# Nanobody design review: a bacterial DUF1330 domain-containing protein

The starting design is a nanobody modelled against a bacterial DUF1330 domain-containing protein.

Target sequence: MAAYIIFDVEVTKPEMADDYLKLANESLTPFQSKTIVHGGVVEVLEGDWEPERVVVVEFESMEQARQWYMSPAYTKAKDILRRAASCNVILIEGV

Starting nanobody: QVQLVESGGGLVQAGDSLRLSCAASGLVGYIGPSGWFRQAPGREREFVASITRGRGRTYGTDSVKGRFAISRDNAKNTMYLQMNSLKPEDTAVYYCAADDLSLPRYGWDYWGQGTQVTVSS

Predicted starting complex, target first:
Amino acid sequence: MAAYIIFDVEVTKPEMADDYLKLANESLTPFQSKTIVHGGVVEVLEGDWEPERVVVVEFESMEQARQWYMSPAYTKAKDILRRAASCNVILIEGV
Amino acid sequence: QVQLVESGGGLVQAGDSLRLSCAASGLVGYIGPSGWFRQAPGREREFVASITRGRGRTYGTDSVKGRFAISRDNAKNTMYLQMNSLKPEDTAVYYCAADDLSLPRYGWDYWGQGTQVTVSS
Repeated sequence: MAAYIIFDVEVTKPEMADDYLKLANESLTPFQSKTIVHGGVVEVLEGDWEPERVVVVEFESMEQARQWYMSPAYTKAKDILRRAASCNVILIEGV
Repeated sequence: QVQLVESGGGLVQAGDSLRLSCAASGLVGYIGPSGWFRQAPGREREFVASITRGRGRTYGTDSVKGRFAISRDNAKNTMYLQMNSLKPEDTAVYYCAADDLSLPRYGWDYWGQGTQVTVSS
């Protein structure tokens, strides 16, 4: 079953976040993944969650998604992201 | 398309305060992080401060820390830069800028035309 990592990213230092994006994209190369949402207009239909930038990455499985997220290459990118932004990240299994 | 228009610049004395405004119009729903830059004559444009759209997290460059405060009024689609304890070194054209959330990159996609701030000693 496909799996999805969903990011809600609130960037304070866009220049540093661009450095993150380069490293993050490189870290995905060994994995079968597809970015299906990267930005775009967010319309809040109800509730008090106000996401800023939403990113959704599809993986072949929960295990592939975990392996990428925990990989040394992505961990290096994560360190940059934490200095440039505040984010919430979840992994969810698809149907 | 988003348009940004700055206002509030002028000539002041060292130690004075000014408040700059950046009004956004057009497709304002695409605006993410917003910020202020400045450019003094003969110098490169430099980052001053930024604020996120969602929770309003702020970041400011070291040279203005404690003196400048960035804020936003979402109901008016307007961002502000409160500049206190102004120094002659703050003399510059100030630009507001904003990120476009619909693009798959991070950066400053929209820019205003600038407003002059002059601080005399």

Numbering is sequential along each chain, with no antibody scheme applied. The binder's CDR2 meets an acidic patch formed by target D8, E10 and E52. CDR3 surrounds target R53 and reaches the helix running from target P14 to L21, while CDR1 touches target V11, V41 and E52.

Every structure and verdict here comes from computation, and no affinity has been measured. All mutations are in the binder, and each mutant is built from and compared with the incumbent, the best design so far.

## 1. D99S

D99, in CDR3, forms a salt bridge with target R53. The D99S mutant's predicted grip on the target is no tighter or looser than before, so D99 stays.

Serine only grazes target P14. The salt bridge disappears, as does the hydrogen bond from binder G54's backbone to target E52. The charge pair seems dispensable, perhaps because several CDR3 backbone groups also engage that arginine.

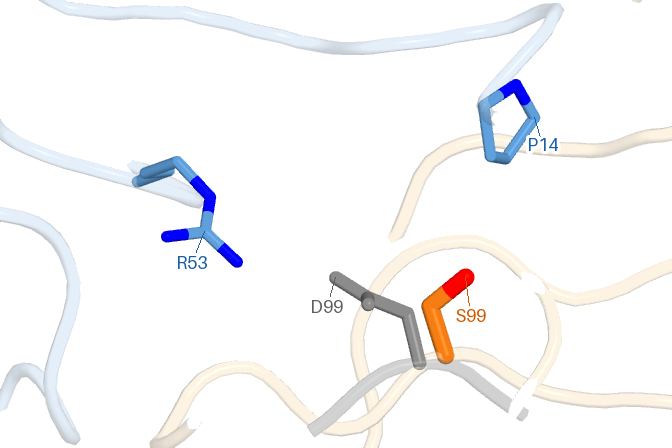
D99S near target P14 and R53, with the old side chain gray, the new one orange and target residues blue. Each close-up shows one of several predicted models, with close polar atoms joined by dashes; a bond that most other predictions lack is treated as absent in the text.

## 2. S50T and Y106E

S50, in CDR2, hydrogen-bonds to the backbone of target T12. Y106, in CDR3, lies against target V11, A17, D18, L21 and R53. Together, the mutations are expected to weaken the complex, and neither is kept.

The mutant has no reliable pose. Replacing a broad ring with a carboxylate on a largely nonpolar patch is a plausible cause, but this pair cannot separate the two effects.

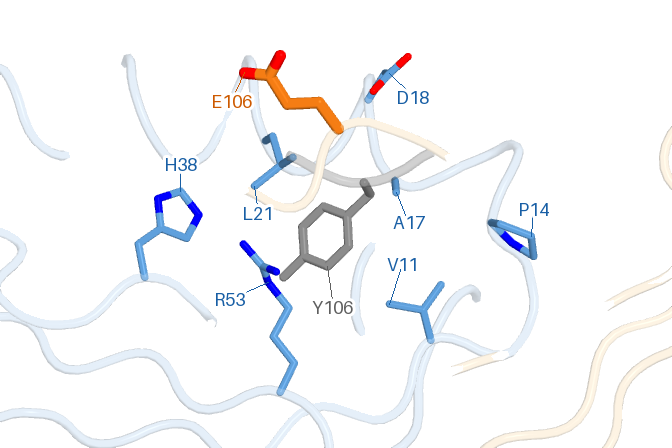
Y106E with target V11, P14, A17, D18, L21, H38 and R53.

## 3. Y106K

Lysine replaces the tyrosine that spans target V11, R53 and the helix. After Y106K, the binder is predicted to hold on more loosely than the incumbent does, and the tyrosine stays.

No dependable placement emerges. Lysine could in principle pair with target D18, but its thin, flexible chain probably cannot replace the ring's packing.

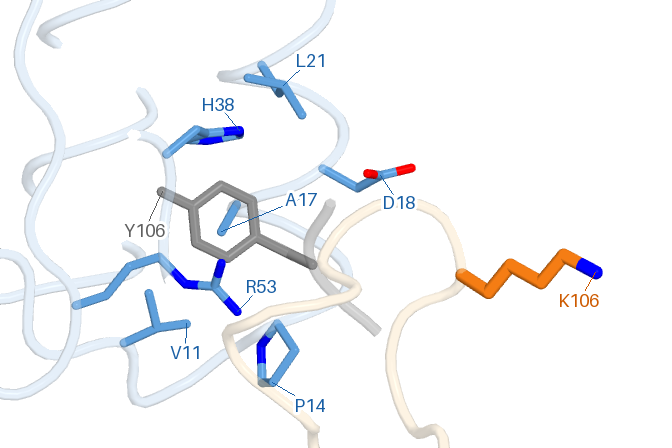
Y106K laid onto the earlier design's pose, with target V11, A17, D18, L21 and R53.

## 4. Y59E, L101F and W108L

Y59, in CDR2, rests on target K13. In CDR3, L101 contacts target E52 and R53 and bonds backbone to backbone with target G40, while W108 covers target P14 and hydrogen-bonds to target E15. With these mutations, the modelled association seems to deteriorate, and all are dropped.

The pose is uncertain. Lost aromatic surface at 59 and 108 or crowding at 101 could each be responsible.

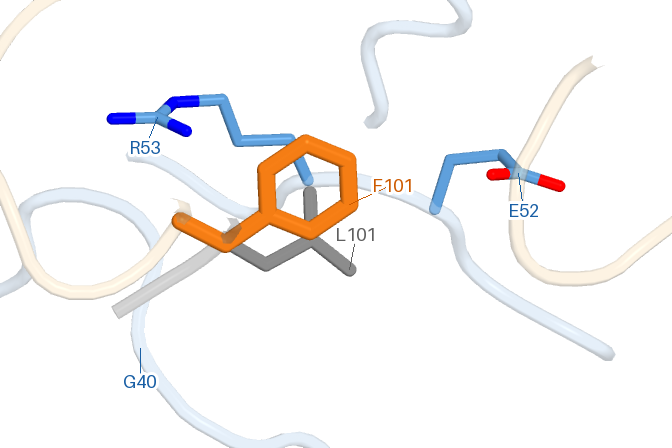
L101F beside target G40, E52 and R53.

## 5. R55N, L101I and P104V

R55, in CDR2, makes salt bridges with target D8 and E10. L101 sits by target G40, E52 and R53, and P104, also in CDR3, touches target H38. The triple mutant's computed grip is looser than before, so the incumbent stands.

Its position on the target is unresolved. Removing a positive charge from the acidic patch is a reasonable suspect, though R55N is not tested alone.

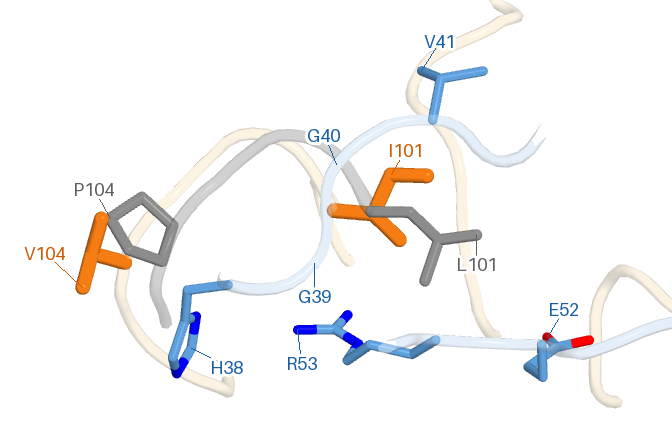
L101I and P104V with target H38, G39, G40, V41, E52 and R53.

## 6. Y106I

Isoleucine takes the place of the ring that contacts target V11, A17, D18, L21 and R53. Y106I is expected to weaken the complex and is not adopted.

The model settles on no trustworthy pose. Hydrophobicity alone appears insufficient: a short, branched side chain probably cannot cover the same surface.

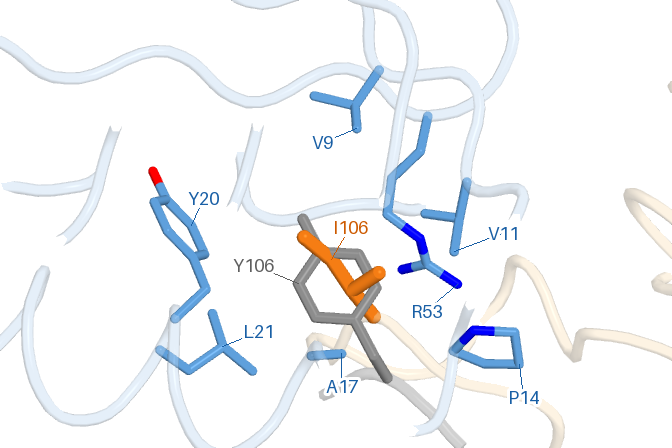
Y106I among target V9, V11, P14, A17, Y20, L21 and R53.

## 7. Y106E

Glutamate now replaces the tyrosine between the target's helix and R53, with S50 unchanged. After Y106E, the binder is predicted to hold on more loosely than the incumbent does, so Y106 remains.

Again the placement is unreliable. Y106E is thus enough to lower the prediction without S50T, plausibly by removing ring packing and bringing negative charge near target D18.

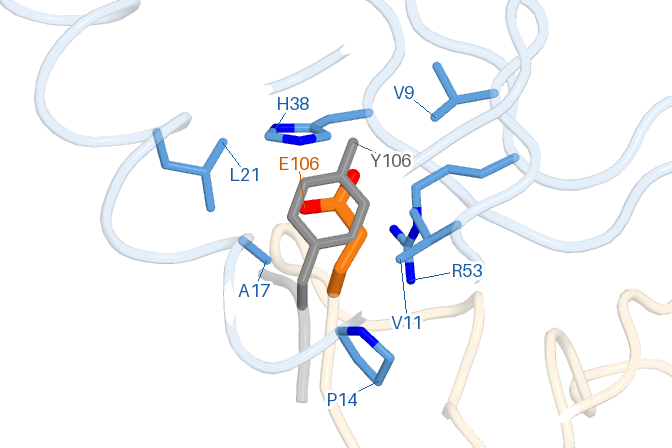
Y106E among target V9, V11, P14, A17, L21, H38 and R53.

## 8. P33L and P104Y

P33, in CDR1, contacts target V11 and E52, and P104 touches target H38. With both mutations, the predicted association seems to improve, and this mutant becomes the incumbent.

L33 lies against target V11, T12 and P14. Y104 keeps the contact with target H38, reaches L21 and hydrogen-bonds to N25. Binder R55 gains a salt bridge with target E52 and shifts its backbone hydrogen bond there from E10, while CDR2 loses packing on target T12 and S86. The larger side chains may fill space the prolines left open, but neither can be credited separately.

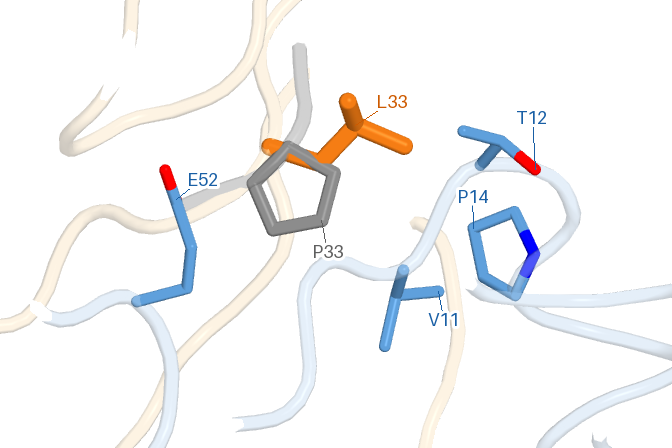
P33L beside target V11, T12, P14 and E52.

## 9. L101I

In the new incumbent, L101 leans on target R53, and its backbone hydrogen-bonds to target G40 and R53. The L101I mutant's predicted grip is essentially unchanged, and leucine stays.

Isoleucine preserves the backbone bond to target G40 and now packs there, while binder R105 supplies a backbone bond to target R53. The two isomers seem interchangeable in this setting.

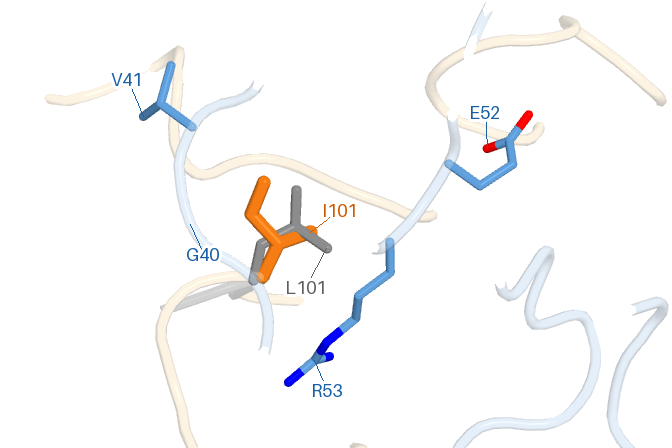
L101I with target G40, V41, E52 and R53.

## 10. T52R and G107L

T52, in CDR2, both touches and hydrogen-bonds to target E10. G107, in CDR3, brushes target P14. The pair is expected to weaken the complex severely and is discarded.

No credible pose remains. Both mutations add bulk close to the target, and leucine also restricts a flexible backbone next to binder Y106. Either could disrupt the fit, however attractive arginine looks beside an acid.

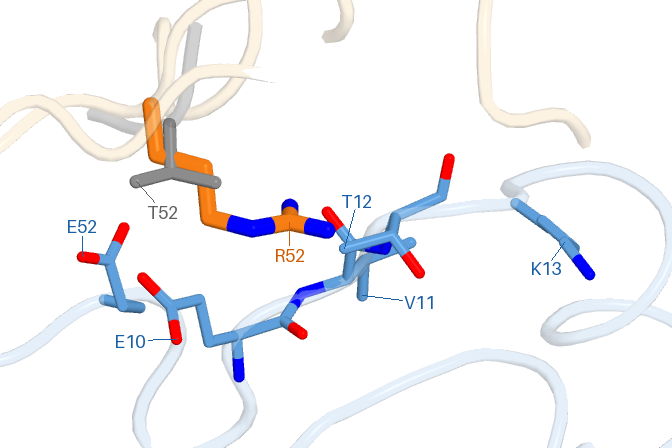
T52R laid onto the earlier design's pose, with target E10, V11, T12, K13 and E52.

## 11. G29L and Y30H

Both CDR1 positions face target V41, which G29 skims and Y30 rests against. After G29L and Y30H, the binder is predicted to hold on about as tightly as the incumbent does, so neither is carried forward.

The roles swap: L29 packs against the valine and H30 hardly reaches it. One contact may simply compensate for the other.

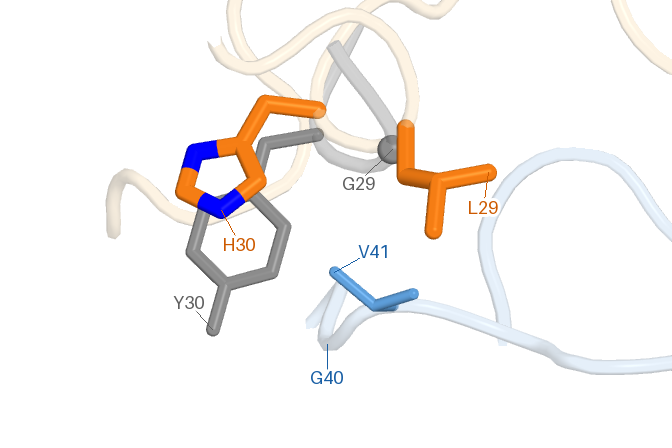
G29L and Y30H near target G40 and V41.

## 12. Y106V

Y106 now contacts target V11, P14, A17, D18, L21, H38 and R53, with a backbone hydrogen bond to D18. With Y106V, the modelled association seems to deteriorate, and tyrosine is retained.

Valine still touches target V11, P14, A17 and R53 but loses D18, L21 and H38. CDR2 contacts also shift, and binder R55 loses its salt bridge with target E52. As with the other replacements, the ring's breadth appears to be what is missing.

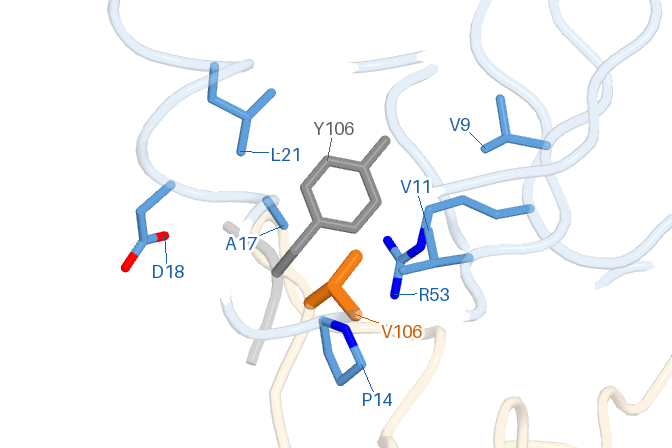
Y106V among target V9, V11, P14, A17, D18, L21 and R53.

## 13. D99E

The aspartate paired with target R53 is lengthened by a methylene group. The D99E mutant's predicted grip is tighter than before, making it the incumbent.

E99 forms the same salt bridge, so the contacts do not explain the gain. Extra reach may ease the geometry, although serine's earlier result argues that the bridge itself is not essential.

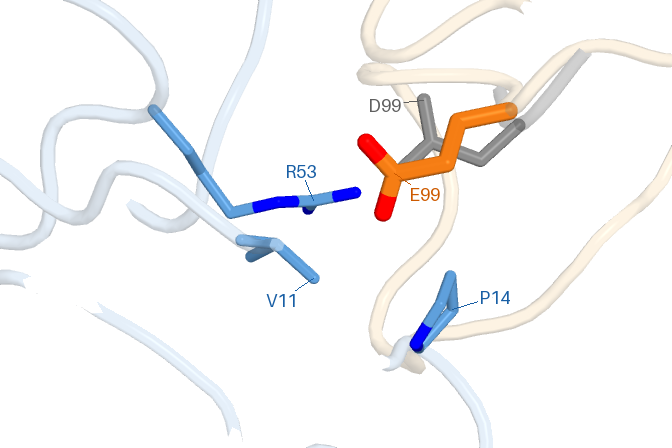
D99E with target V11, P14 and R53.

## 14. Y30F

This mutation removes the hydroxyl from the CDR1 ring resting on target V41. Y30F is expected to leave the complex about as stable as before, and Y30 stays.

F30 contacts target G40 as well as V41, while binder R55 loses a hydrogen bond to the backbone of target E50. The hydroxyl seems to contribute little to this nonpolar contact.

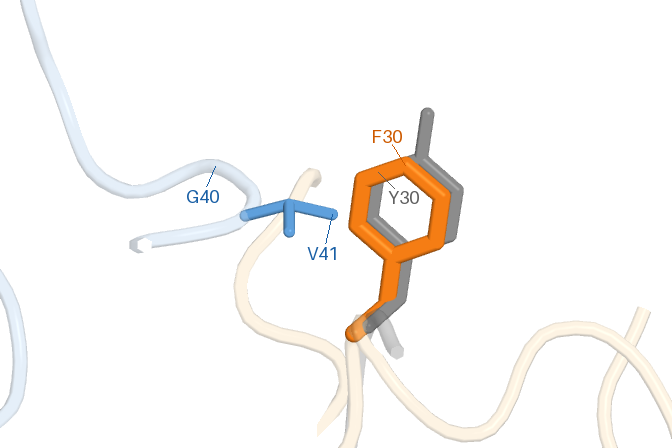
Y30F beside target G40 and V41.

## 15. Y104R

Y104 lies against target L21 and H38 and hydrogen-bonds to target N25. After Y104R, the binder is predicted to hold on far more loosely than the incumbent does, and the mutation is rejected.

Arginine gives up those contacts and lies against target G40. Binder R55 also loses its bond to the backbone of target E50, along with its packing and backbone bond at target E52. A long cation may be poorly suited to the neighborhood of target H38 and R53.

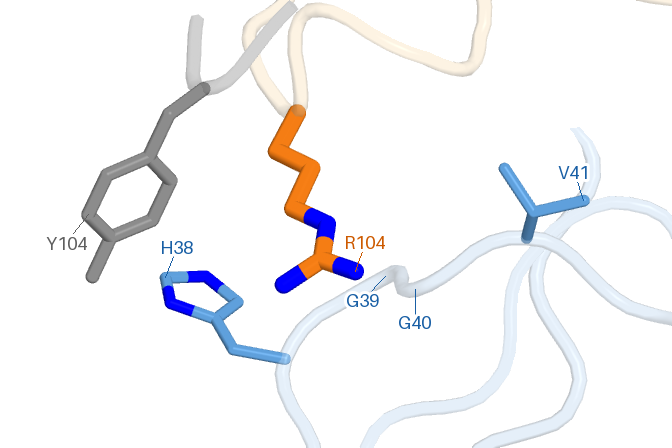
Y104R with the old binder laid onto the new pose, showing target H38, G39, G40 and V41.

## 16. G54N

G54, in CDR2, hydrogen-bonds to target E52 through its backbone. With G54N, the computed association seems to improve, and the mutant takes over as incumbent.

Asparagine keeps that bond, packs against target E52 and adds hydrogen bonds to the backbone of target P51 and E52. Its amide probably suits the exposed peptide groups of this loop. Elsewhere, binder Y59 replaces T52 in hydrogen-bonding to target E10, L33 leaves target T12, and R55 loses its salt bridge with target E52.

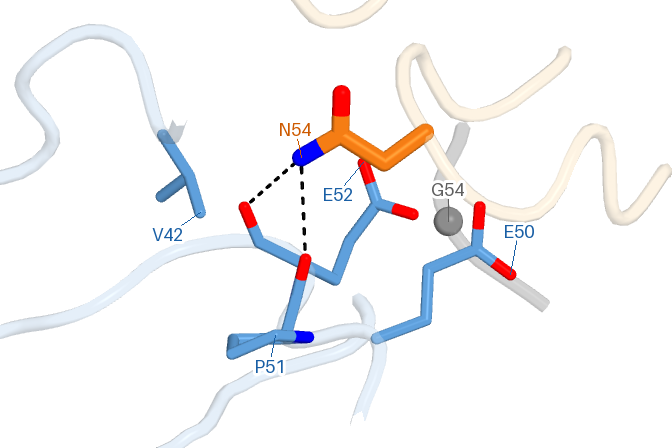
G54N with target V42, E50, P51 and E52.

## 17. Y104W

In the current model, Y104's steady contact is a hydrogen bond from its backbone to target H38. The Y104W mutant's predicted grip is looser than before, so tyrosine stays.

Tryptophan makes only a glancing contact with target H38, and the bond is gone. The bulkier ring may keep the loop from sitting as closely.

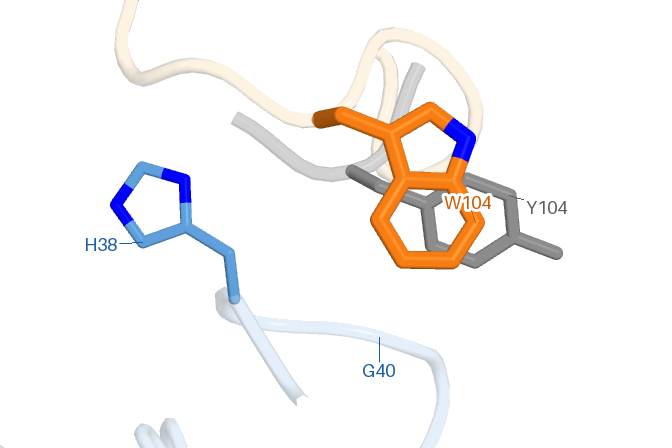
Y104W near target H38 and G40.

## 18. L101I, Y104E and D109A

In CDR3, L101 now rests on target V41, Y104's backbone bonds to target H38, and D109 has no steady target contact. Together, these mutations are expected to strengthen the complex, and all are kept.

I101 contacts target V41 and R53, E104 lies against target H38, and A109 still has no lasting partner. Binder L33 regains target T12, and Y106's backbone bonds to target D18. Glutamate may suit the surroundings that disfavored arginine, but it is not tested alone, and L101I was neutral only in an earlier background.

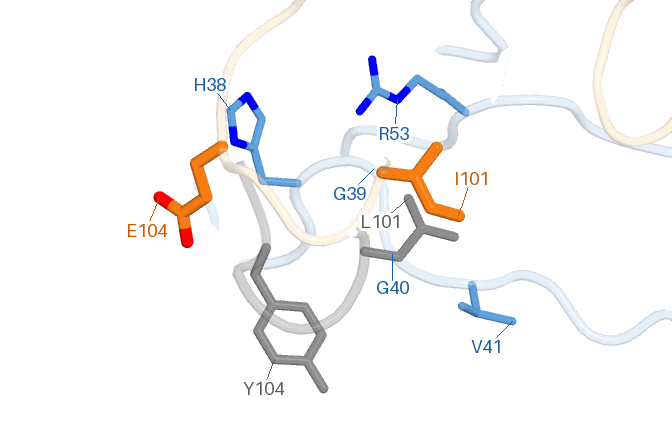
L101I and Y104E with target H38, G39, G40, V41 and R53.

## The best design

Mutant 18 is the best overall, carrying P33L, G54N, D99E, L101I, P104E and D109A relative to the start. It is predicted to bind far better than the starting nanobody, with a confidently modelled interface.

Final nanobody: QVQLVESGGGLVQAGDSLRLSCAASGLVGYIGLSGWFRQAPGREREFVASITRNRGRTYGTDSVKGRFAISRDNAKNTMYLQMNSLKPEDTAVYYCAAEDISLERYGWAYWGQGTQVTVSS

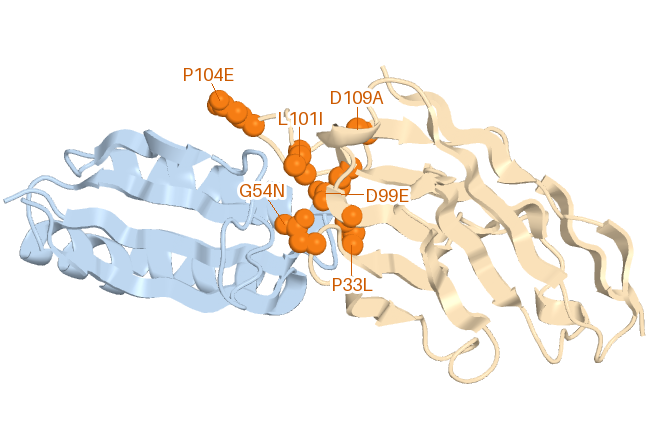
The final complex, with the target pale blue, the binder pale orange and side chains that differ from the start as orange spheres.

## What this target wants from a binder

The predictions most clearly favor tyrosine at binder 106, spanning target V11, R53 and the helix from P14 to L21. Glutamate, lysine, isoleucine and valine all fare worse, and other aromatics are untested. Binder L33 and W108 flank this contact around target P14, though neither is assessed alone.

At the target's acidic patch, the favored design keeps binder R55 against D8 and E10 and binder R57 against E10. Asparagine at 54, bonding to the backbone of target P51 and E52, is a gain in its own right. So is glutamate at 99, facing target R53.

Near target V41, the predictions accept tyrosine or phenylalanine at binder 30 and leucine or isoleucine at 101. Beside target H38, tyrosine and glutamate at 104 each appear in improved combinations. The predictions argue against tryptophan and especially arginine at 104, and against adding bulk at 52 and 107 together.